Mutating a minibinder against a bacterial Rieske domain-containing protein

The target is a bacterial Rieske domain-containing protein, or possibly one domain of it: MSDVERKIKKIKVAHVEDVQENQAIGIEVEGISFLIVKKDGKIYVFEDRCSHQEMPISENYDLEGGKLICMWHGAEFELETGKNLSMPAPAPIKKFETEINNGEIFVIIE

The starting design is a 94-residue minibinder: SAKRKIIERLKEAYLDADINMSELMNDPEIKRALKELGIKNFEDMKPVAEEAYEELMEEIKGDPEKREFARLVFEQRLRFFERFFRQEAEKANQ

Here is the predicted structure of the unmutated complex.
Amino acid sequence: MSDVERKIKKIKVAHVEDVQENQAIGIEVEGISFLIVKKDGKIYVFEDRCSHQEMPISENYDLEGGKLICMWHGAEFELETGKNLSMPAPAPIKKFETEINNGEIFVIIE
Amino acid sequence: SAKRKIIERLKEAYLDADINMSELMNDPEIKRALKELGIKNFEDMKPVAEEAYEELMEEIKGDPEKREFARLVFEQRLRFFERFFRQEAEKANQ
Repeated sequence: MSDVERKIKKIKVAHVEDVQENQAIGIEVEGISFLIVKKDGKIYVFEDRCSHQEMPISENYDLEGGKLICMWHGAEFELETGKNLSMPAPAPIKKFETEINNGEIFVIIE
Repeated sequence: SAKRKIIERLKEAYLDADINMSELMNDPEIKRALKELGIKNFEDMKPVAEEAYEELMEEIKGDPEKREFARLVFEQRLRFFERFFRQEAEKANQ
């Protein structure tokens, strides 16, 4: 079987029970810093790096409505997409596609 | 004075989006000034933040681009303060 045609890699980053509702955690897996958010029963995974000055969001954040807020400088991002909504963020944060299998959270890397 | 100190730091923060607001609010000099003024929550903070904004806007009344920038930053800073004080209250209850 050839993986060249797929060009897809899945990385297990956590179990759904590792993150509580309305909370986020940071975890480094295979050299990538992931931010895992649970909100309204839904899992979102981003790179744990604010687009403003690359501060680790997992260490100082807020979740409000449909927003993820980096509380270092107050940058606001849309939770569904990672899109930057306010200054000082100059760009979106990277969002990963996810799959959940038997409570295990996998991110899809291309 | 404590109030003047807070107002001057906020005016700087409305003109510079790169100011680390978490570090500003946790600066020992700022924390001491907030305590002296009895500022314990967002309801207490909001009038002081607004006073600093109005003072700044008067100082830059001849500069429309700077005024628009300051307005956008001020609105974001108000949301930051509301979140910051809510989180401080939650920590106190843990």

All structures and binding changes described here are computed predictions, not experimental observations.

What does p.Phe80Tyr do in the binder's fifth helix, where Phe80 rests against target Met71 and Gly74? Computed binding goes up, and this design becomes the parent sequence, the base for further mutations. Tyrosine keeps the packing and adds a hydrogen bond to the target's Met71 backbone, so its hydroxyl probably supplies the gain.

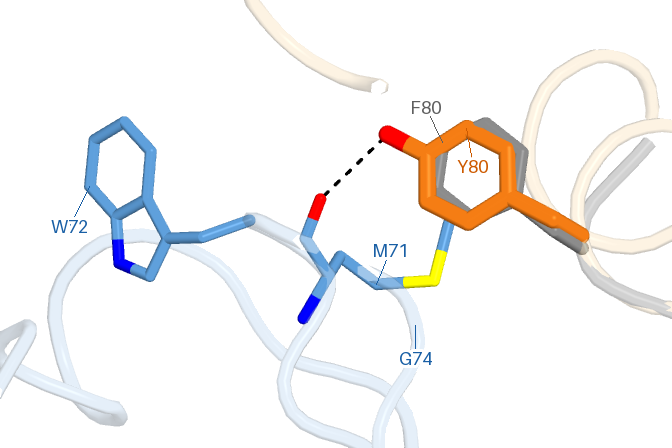
The p.Phe80Tyr mutation, with the old side chain gray, the new one orange, and target Met71, Trp72 and Gly74 blue. Here and below, any dashes link polar atoms that lie close in one sampled model; the text counts only contacts that most of the models share.

Binder Arg83, on the same helix, lies against target Asp62, Ile69 and Met71 and forms salt bridges with Asp62, Glu64 and Glu76, close to the like-charged Lys67. How does p.Arg83Ile fare? It ranks worse and is dropped. Isoleucine preserves the packing but cannot pair with the acidic patch, which likely costs more than escaping the lysine returns.

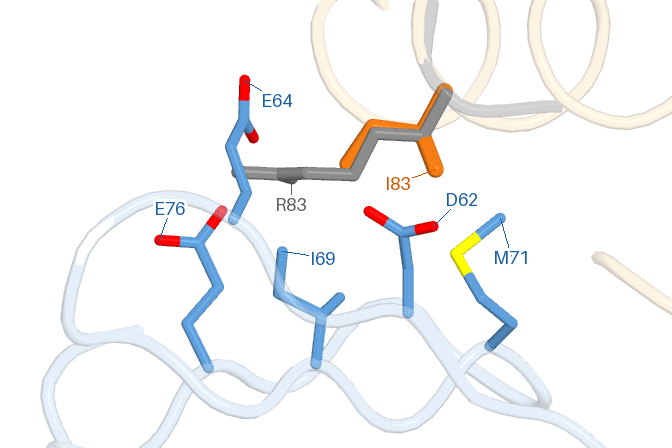
The p.Arg83Ile mutation beside target Asp62, Glu64, Ile69, Met71 and Glu76.

What follows from p.Tyr14Phe, p.Glu82Lys and p.Phe84Trp, when the first two positions have no steady target contact and binder Phe84 only grazes target Met71? The trio is predicted to stabilize the complex and joins the parent sequence. The contacts are essentially unchanged and do not explain the gain.

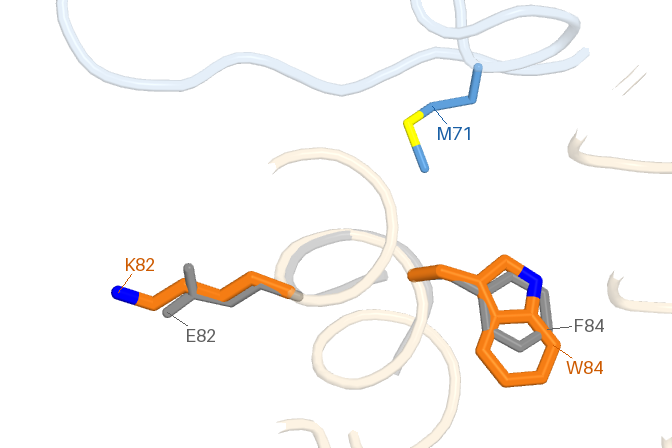
The p.Phe84Trp and p.Glu82Lys mutations with target Met71.

In a binder loop, Ala17 brushes target His52, His73, Met87 and Pro88, while Asn20 leans on target His73. What if p.Ala17Val and p.Asn20Gly come with p.Phe81Tyr, at a position without steady contact? The modelled interface improves, and all three enter the parent sequence. Val17 settles on target Pro88, and Gly20 makes little contact. Binder Asp18 gains hydrogen bonds to target Gln53 and His73, and binder Tyr80 to the target's Trp72 backbone, while binder Met21 and Ser22 lose theirs. The loop may sit more favorably, though no single mutation can be credited.

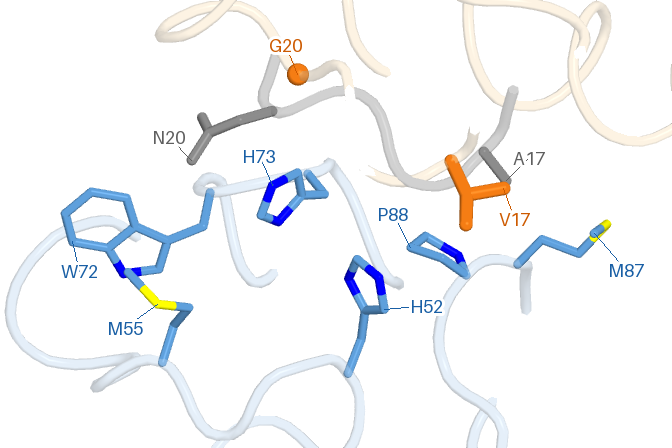
The p.Ala17Val and p.Asn20Gly mutations near target His52, Trp72, His73 and Pro88.

Binder Glu23 skims target His73, binder Trp84 and Gln87 now rest on target Met71, and Gln87 hydrogen-bonds to the target's Tyr61 backbone. Where do p.Glu23Ser, p.Trp84Phe and p.Gln87Arg lead? To a poorer predicted binder, so the parent sequence stands. Ser23 has no steady contact, Phe84 hardly reaches target Met71, and Arg87 bonds to target Asn60 instead. Thinner packing or the lost backbone bond could be responsible.

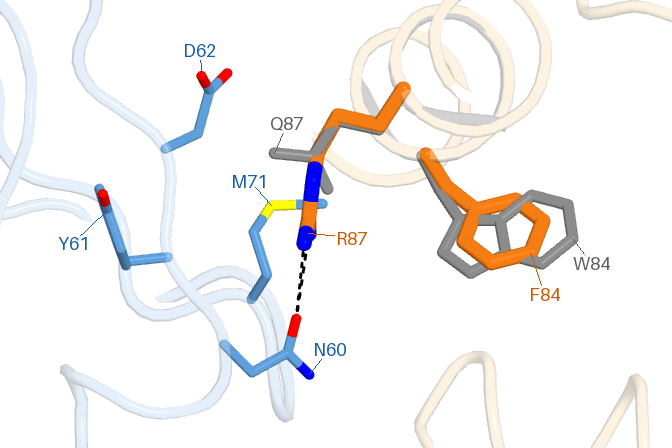
The p.Gln87Arg and p.Trp84Phe mutations with target Asn60, Tyr61, Asp62 and Met71.

Binder Val73 touches target Met87, binder Gln76 hydrogen-bonds to the backbone of target His73, Gly74 and Met87, and binder Arg83 pairs with target Glu64 and Glu76. What happens with p.Val73Phe, p.Gln76His and p.Arg83His? Computed binding goes down sharply, and the set is discarded. Phe73 still meets the methionine, but His76 misses the bond to target His73, and His83 offers hydrogen bonds in place of salt bridges. Histidine, shorter than arginine and mostly neutral, probably suits the acidic patch less well.

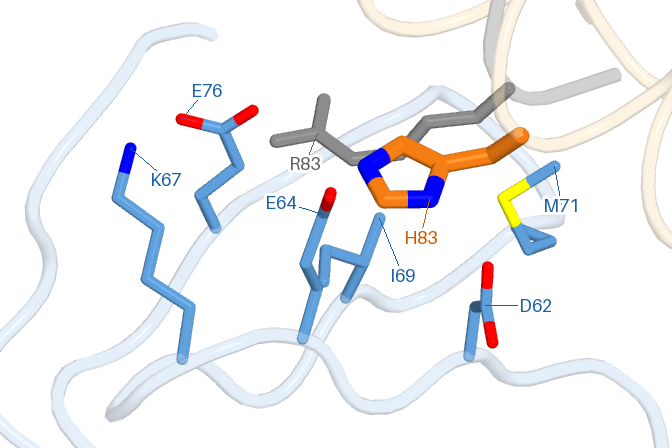
The p.Arg83His mutation among target Asp62, Glu64, Ile69, Met71 and Glu76.

The binder's Asp18 hydrogen-bonds to target His52, Gln53 and His73, while its Trp84 and Gln87 cover target Met71. How does a trial of p.Asp18Val, p.Trp84Leu and p.Gln87Gly turn out? It ranks far worse than the parent sequence. Leu84 still reaches the methionine, but Val18 makes only glancing contacts and Gly87 no steady ones. Losing polar anchors in both loop and helix is the likely cause.

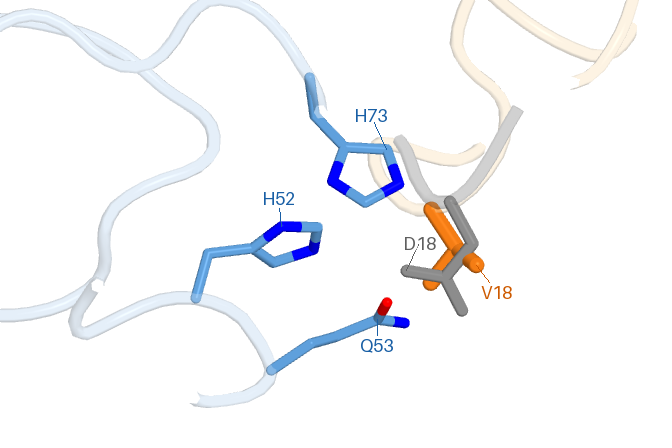
The p.Asp18Val mutation beside target His52, Gln53 and His73.

What about p.Val17Ile, p.Gln76Asn and p.Tyr80Glu, which alter the binder's contact with target Pro88 and its side chains bonded to the target backbone from Met71 to Gly74? They are predicted to destabilize the complex greatly and are not kept. The binder can no longer be placed reliably, so its new contacts are unknown. A shorter amide and a charge in place of a packed ring might both contribute.

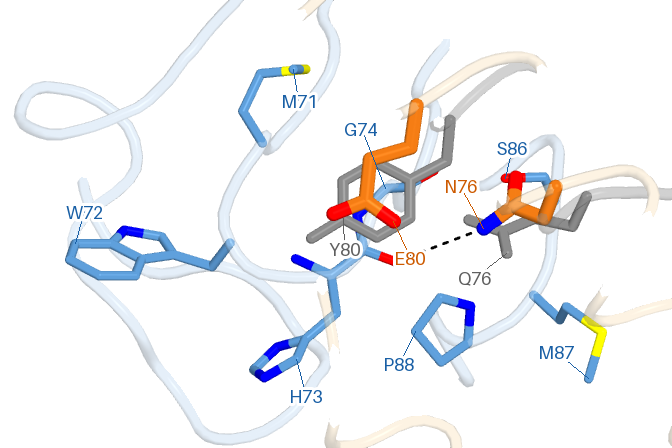
The p.Gln76Asn and p.Tyr80Glu mutations with target Met71, Trp72, His73, Gly74 and Met87.

Binder Asp18 bonds to the target's histidines and Gln53, binder Leu72 lies on target Met87, and binder Arg79 pairs with target Glu76. What do p.Asp18Pro, p.Leu72Ala and p.Arg79Lys bring? The modelled interface deteriorates badly, leaving the parent sequence in place. Lys79 keeps the salt bridge, but Ala72 scarcely reaches the methionine, and Pro18 trades hydrogen bonds for contact with target Pro88. Proline has neither a carboxylate nor a backbone NH, which plausibly accounts for part of the loss.

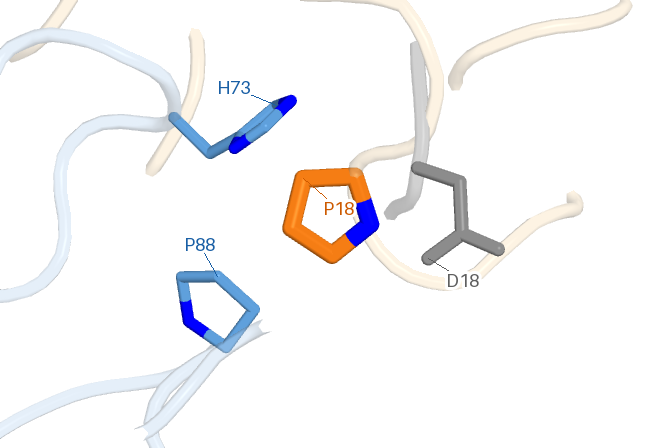
The p.Asp18Pro mutation near target His73 and Pro88, with the old binder laid onto the new pose.

The binder's Gly20 grazes target Trp72 and His73, its Val73 meets target Met87, and its Arg83 faces the acidic patch. How do p.Gly20Val, p.Val73Tyr and p.Arg83Tyr compare? They give a much poorer predicted binder and are set aside. All three pack against the target, and Tyr83 hydrogen-bonds to target Lys67 and Glu76. That apparently cannot make up for the missing salt bridges and the hydrogen bonds lost by binder Asp18 and Tyr80.

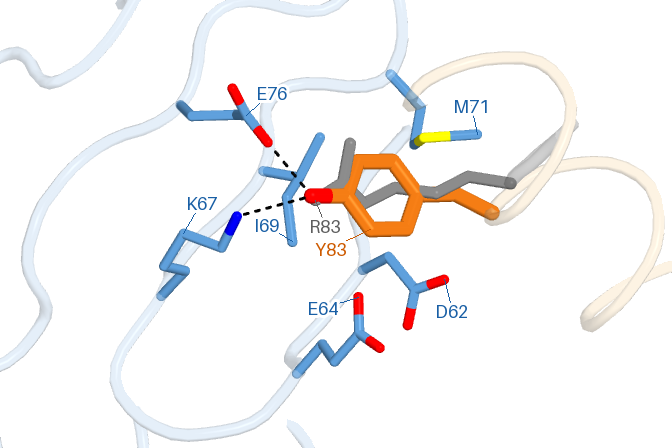
The p.Arg83Tyr mutation among target Glu64, Lys67, Ile69, Met71 and Glu76.

Binder Tyr80 lies across target Met71, His73 and Gly74 and bonds to the backbone of Met71 and Trp72. What does p.Tyr80Leu do alone? Computed binding goes down, so tyrosine stays. Leucine touches the same residues without the hydrogen bonds, suggesting that this site rewards a polar tip as well as bulk.

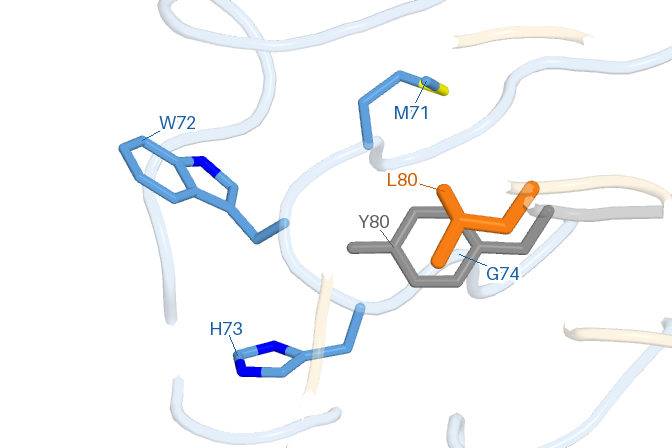
The p.Tyr80Leu mutation against target Met71, Trp72, His73 and Gly74.

And p.Leu72Gln, where the binder's leucine rests on target Met87? It ranks about the same, and the parent sequence is unchanged. Glutamine lies on the methionine too, so this contact seems not to require a strictly hydrophobic residue.

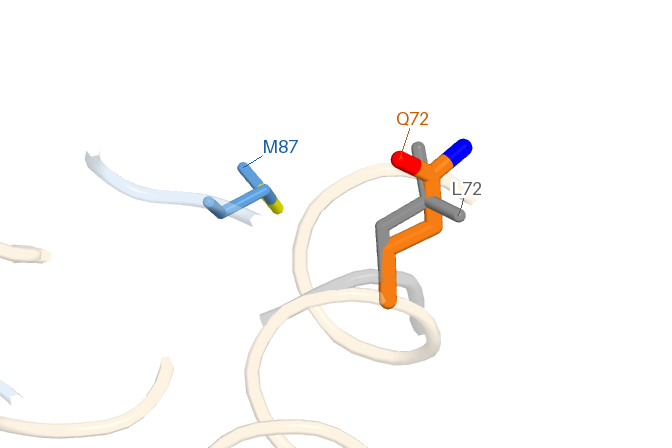
The p.Leu72Gln mutation beside target Met87.

Binder Glu23 and Arg77 only brush target His73, while binder Leu72 sits on target Met87. What comes of p.Glu23Tyr, p.Leu72Arg and p.Arg77Lys? Computed binding holds roughly level, and they are not adopted. Arg72 maintains the packing, presumably through its aliphatic stem, while Tyr23 and Lys77 give up contacts that were already marginal.

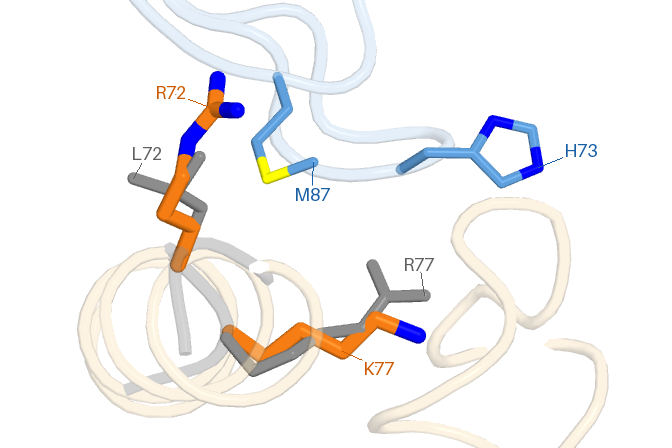
The p.Leu72Arg and p.Arg77Lys mutations with target His73 and Met87.

The binder's Gly20 skims target Trp72, its Phe69 touches target Met87, and its Gln87 engages target Tyr61 and Met71. What is the effect of p.Gly20Ser, p.Phe69Glu and p.Gln87Lys? This trial is predicted to destabilize the complex and is dropped. Ser20 bonds to the target's Trp72 backbone, while binder Tyr80 ceases to. Glu69 has no steady contact, and Lys87 keeps the backbone bond but shifts from target Met71 to Asp62. Reduced cover of the target's methionines may be the cost.

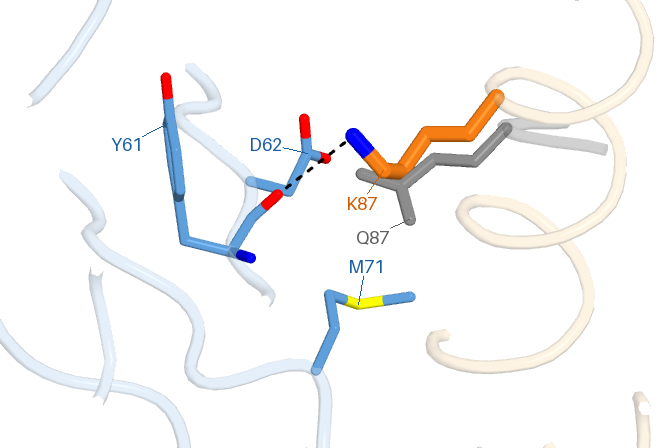
The p.Gln87Lys mutation near target Tyr61, Asp62 and Met71.

Binder Val17 sits on target Pro88, binder Lys35 has no steady contact, and binder Tyr80 bonds to the target backbone. How does the design respond to p.Val17Ala, p.Lys35Glu and p.Tyr80Phe? It ranks worse, and the parent sequence remains. Ala17 and Phe80 retain the packing, but the hydroxyl's bonds are gone, a likely contributor given the first trial.

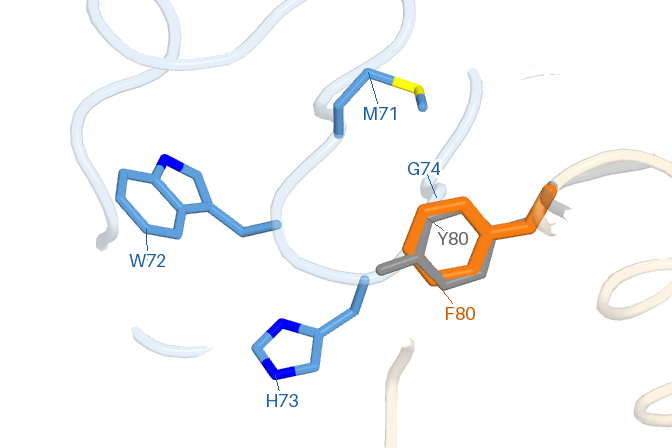
The p.Tyr80Phe mutation against target Met71, Trp72, His73 and Gly74.

Binder Phe69 and Val73 flank target Met87, and binder Arg83 both pairs with and lies against target Glu76. What results from p.Phe69Trp, p.Val73Ile and p.Arg83Lys? The modelled interface deteriorates, and none is kept. Trp69 and Ile73 still meet the methionine, and Lys83 retains the salt bridges, though it no longer packs against the glutamate. The contacts explain little here; arginine's flat, broad tip may fit better, or the larger residues may crowd the methionine.

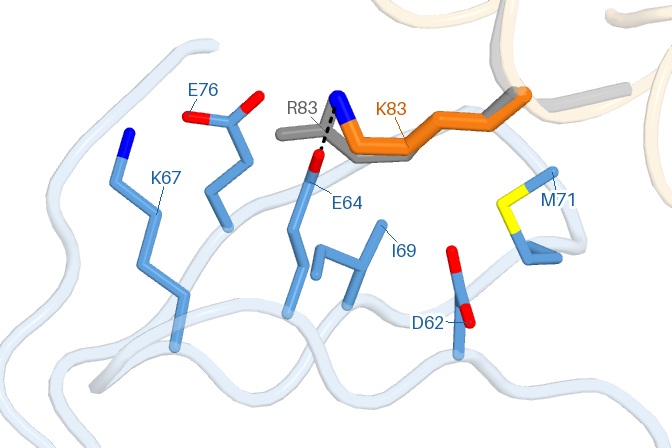
The p.Arg83Lys mutation among target Glu64, Ile69, Met71 and Glu76.

The best design comes from the fourth trial and carries p.Tyr14Phe, p.Ala17Val, p.Asn20Gly, p.Phe80Tyr, p.Phe81Tyr, p.Glu82Lys and p.Phe84Trp. It ranks far better than the start, and its interface is predicted with confidence.

Its sequence is: SAKRKIIERLKEAFLDVDIGMSELMNDPEIKRALKELGIKNFEDMKPVAEEAYEELMEEIKGDPEKREFARLVFEQRLRYYKRWFRQEAEKANQ

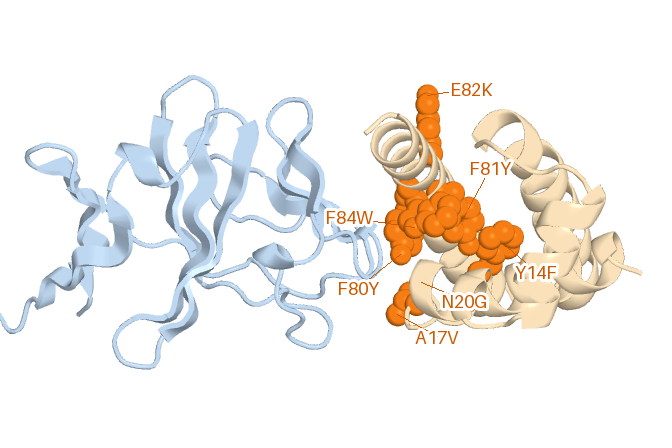
The final complex, with the target pale blue, the binder pale orange and side chains that differ from the start as orange spheres.

The predictions favor a binder that holds this target with one helix and one loop. The clearest preferences, each tested alone, are tyrosine at binder position 80, to pack and hydrogen-bond along the target backbone at Met71 and Trp72, and arginine at binder position 83, to cross target Ile69 and Met71 and pair with Glu64 and Glu76.

Combined trials suggest keeping the binder's polar Asp18 for target His52, Gln53 and His73, and its Gln76 and Gln87 for the target backbone. Hydrophobic contacts complete the modelled interface: binder Val17 on target Pro88, binder Phe69 and Val73 on target Met87, and binder Trp84 on target Met71. Binder Arg79 and Arg86 add salt bridges to target Glu76 and Asp62, and binder position 72 tolerates leucine, glutamine or arginine. The predictions disfavor removing the hydrogen-bonding anchors, giving up the positive charge at binder position 83 and, less certainly, replacing packed aromatic rings with acidic side chains.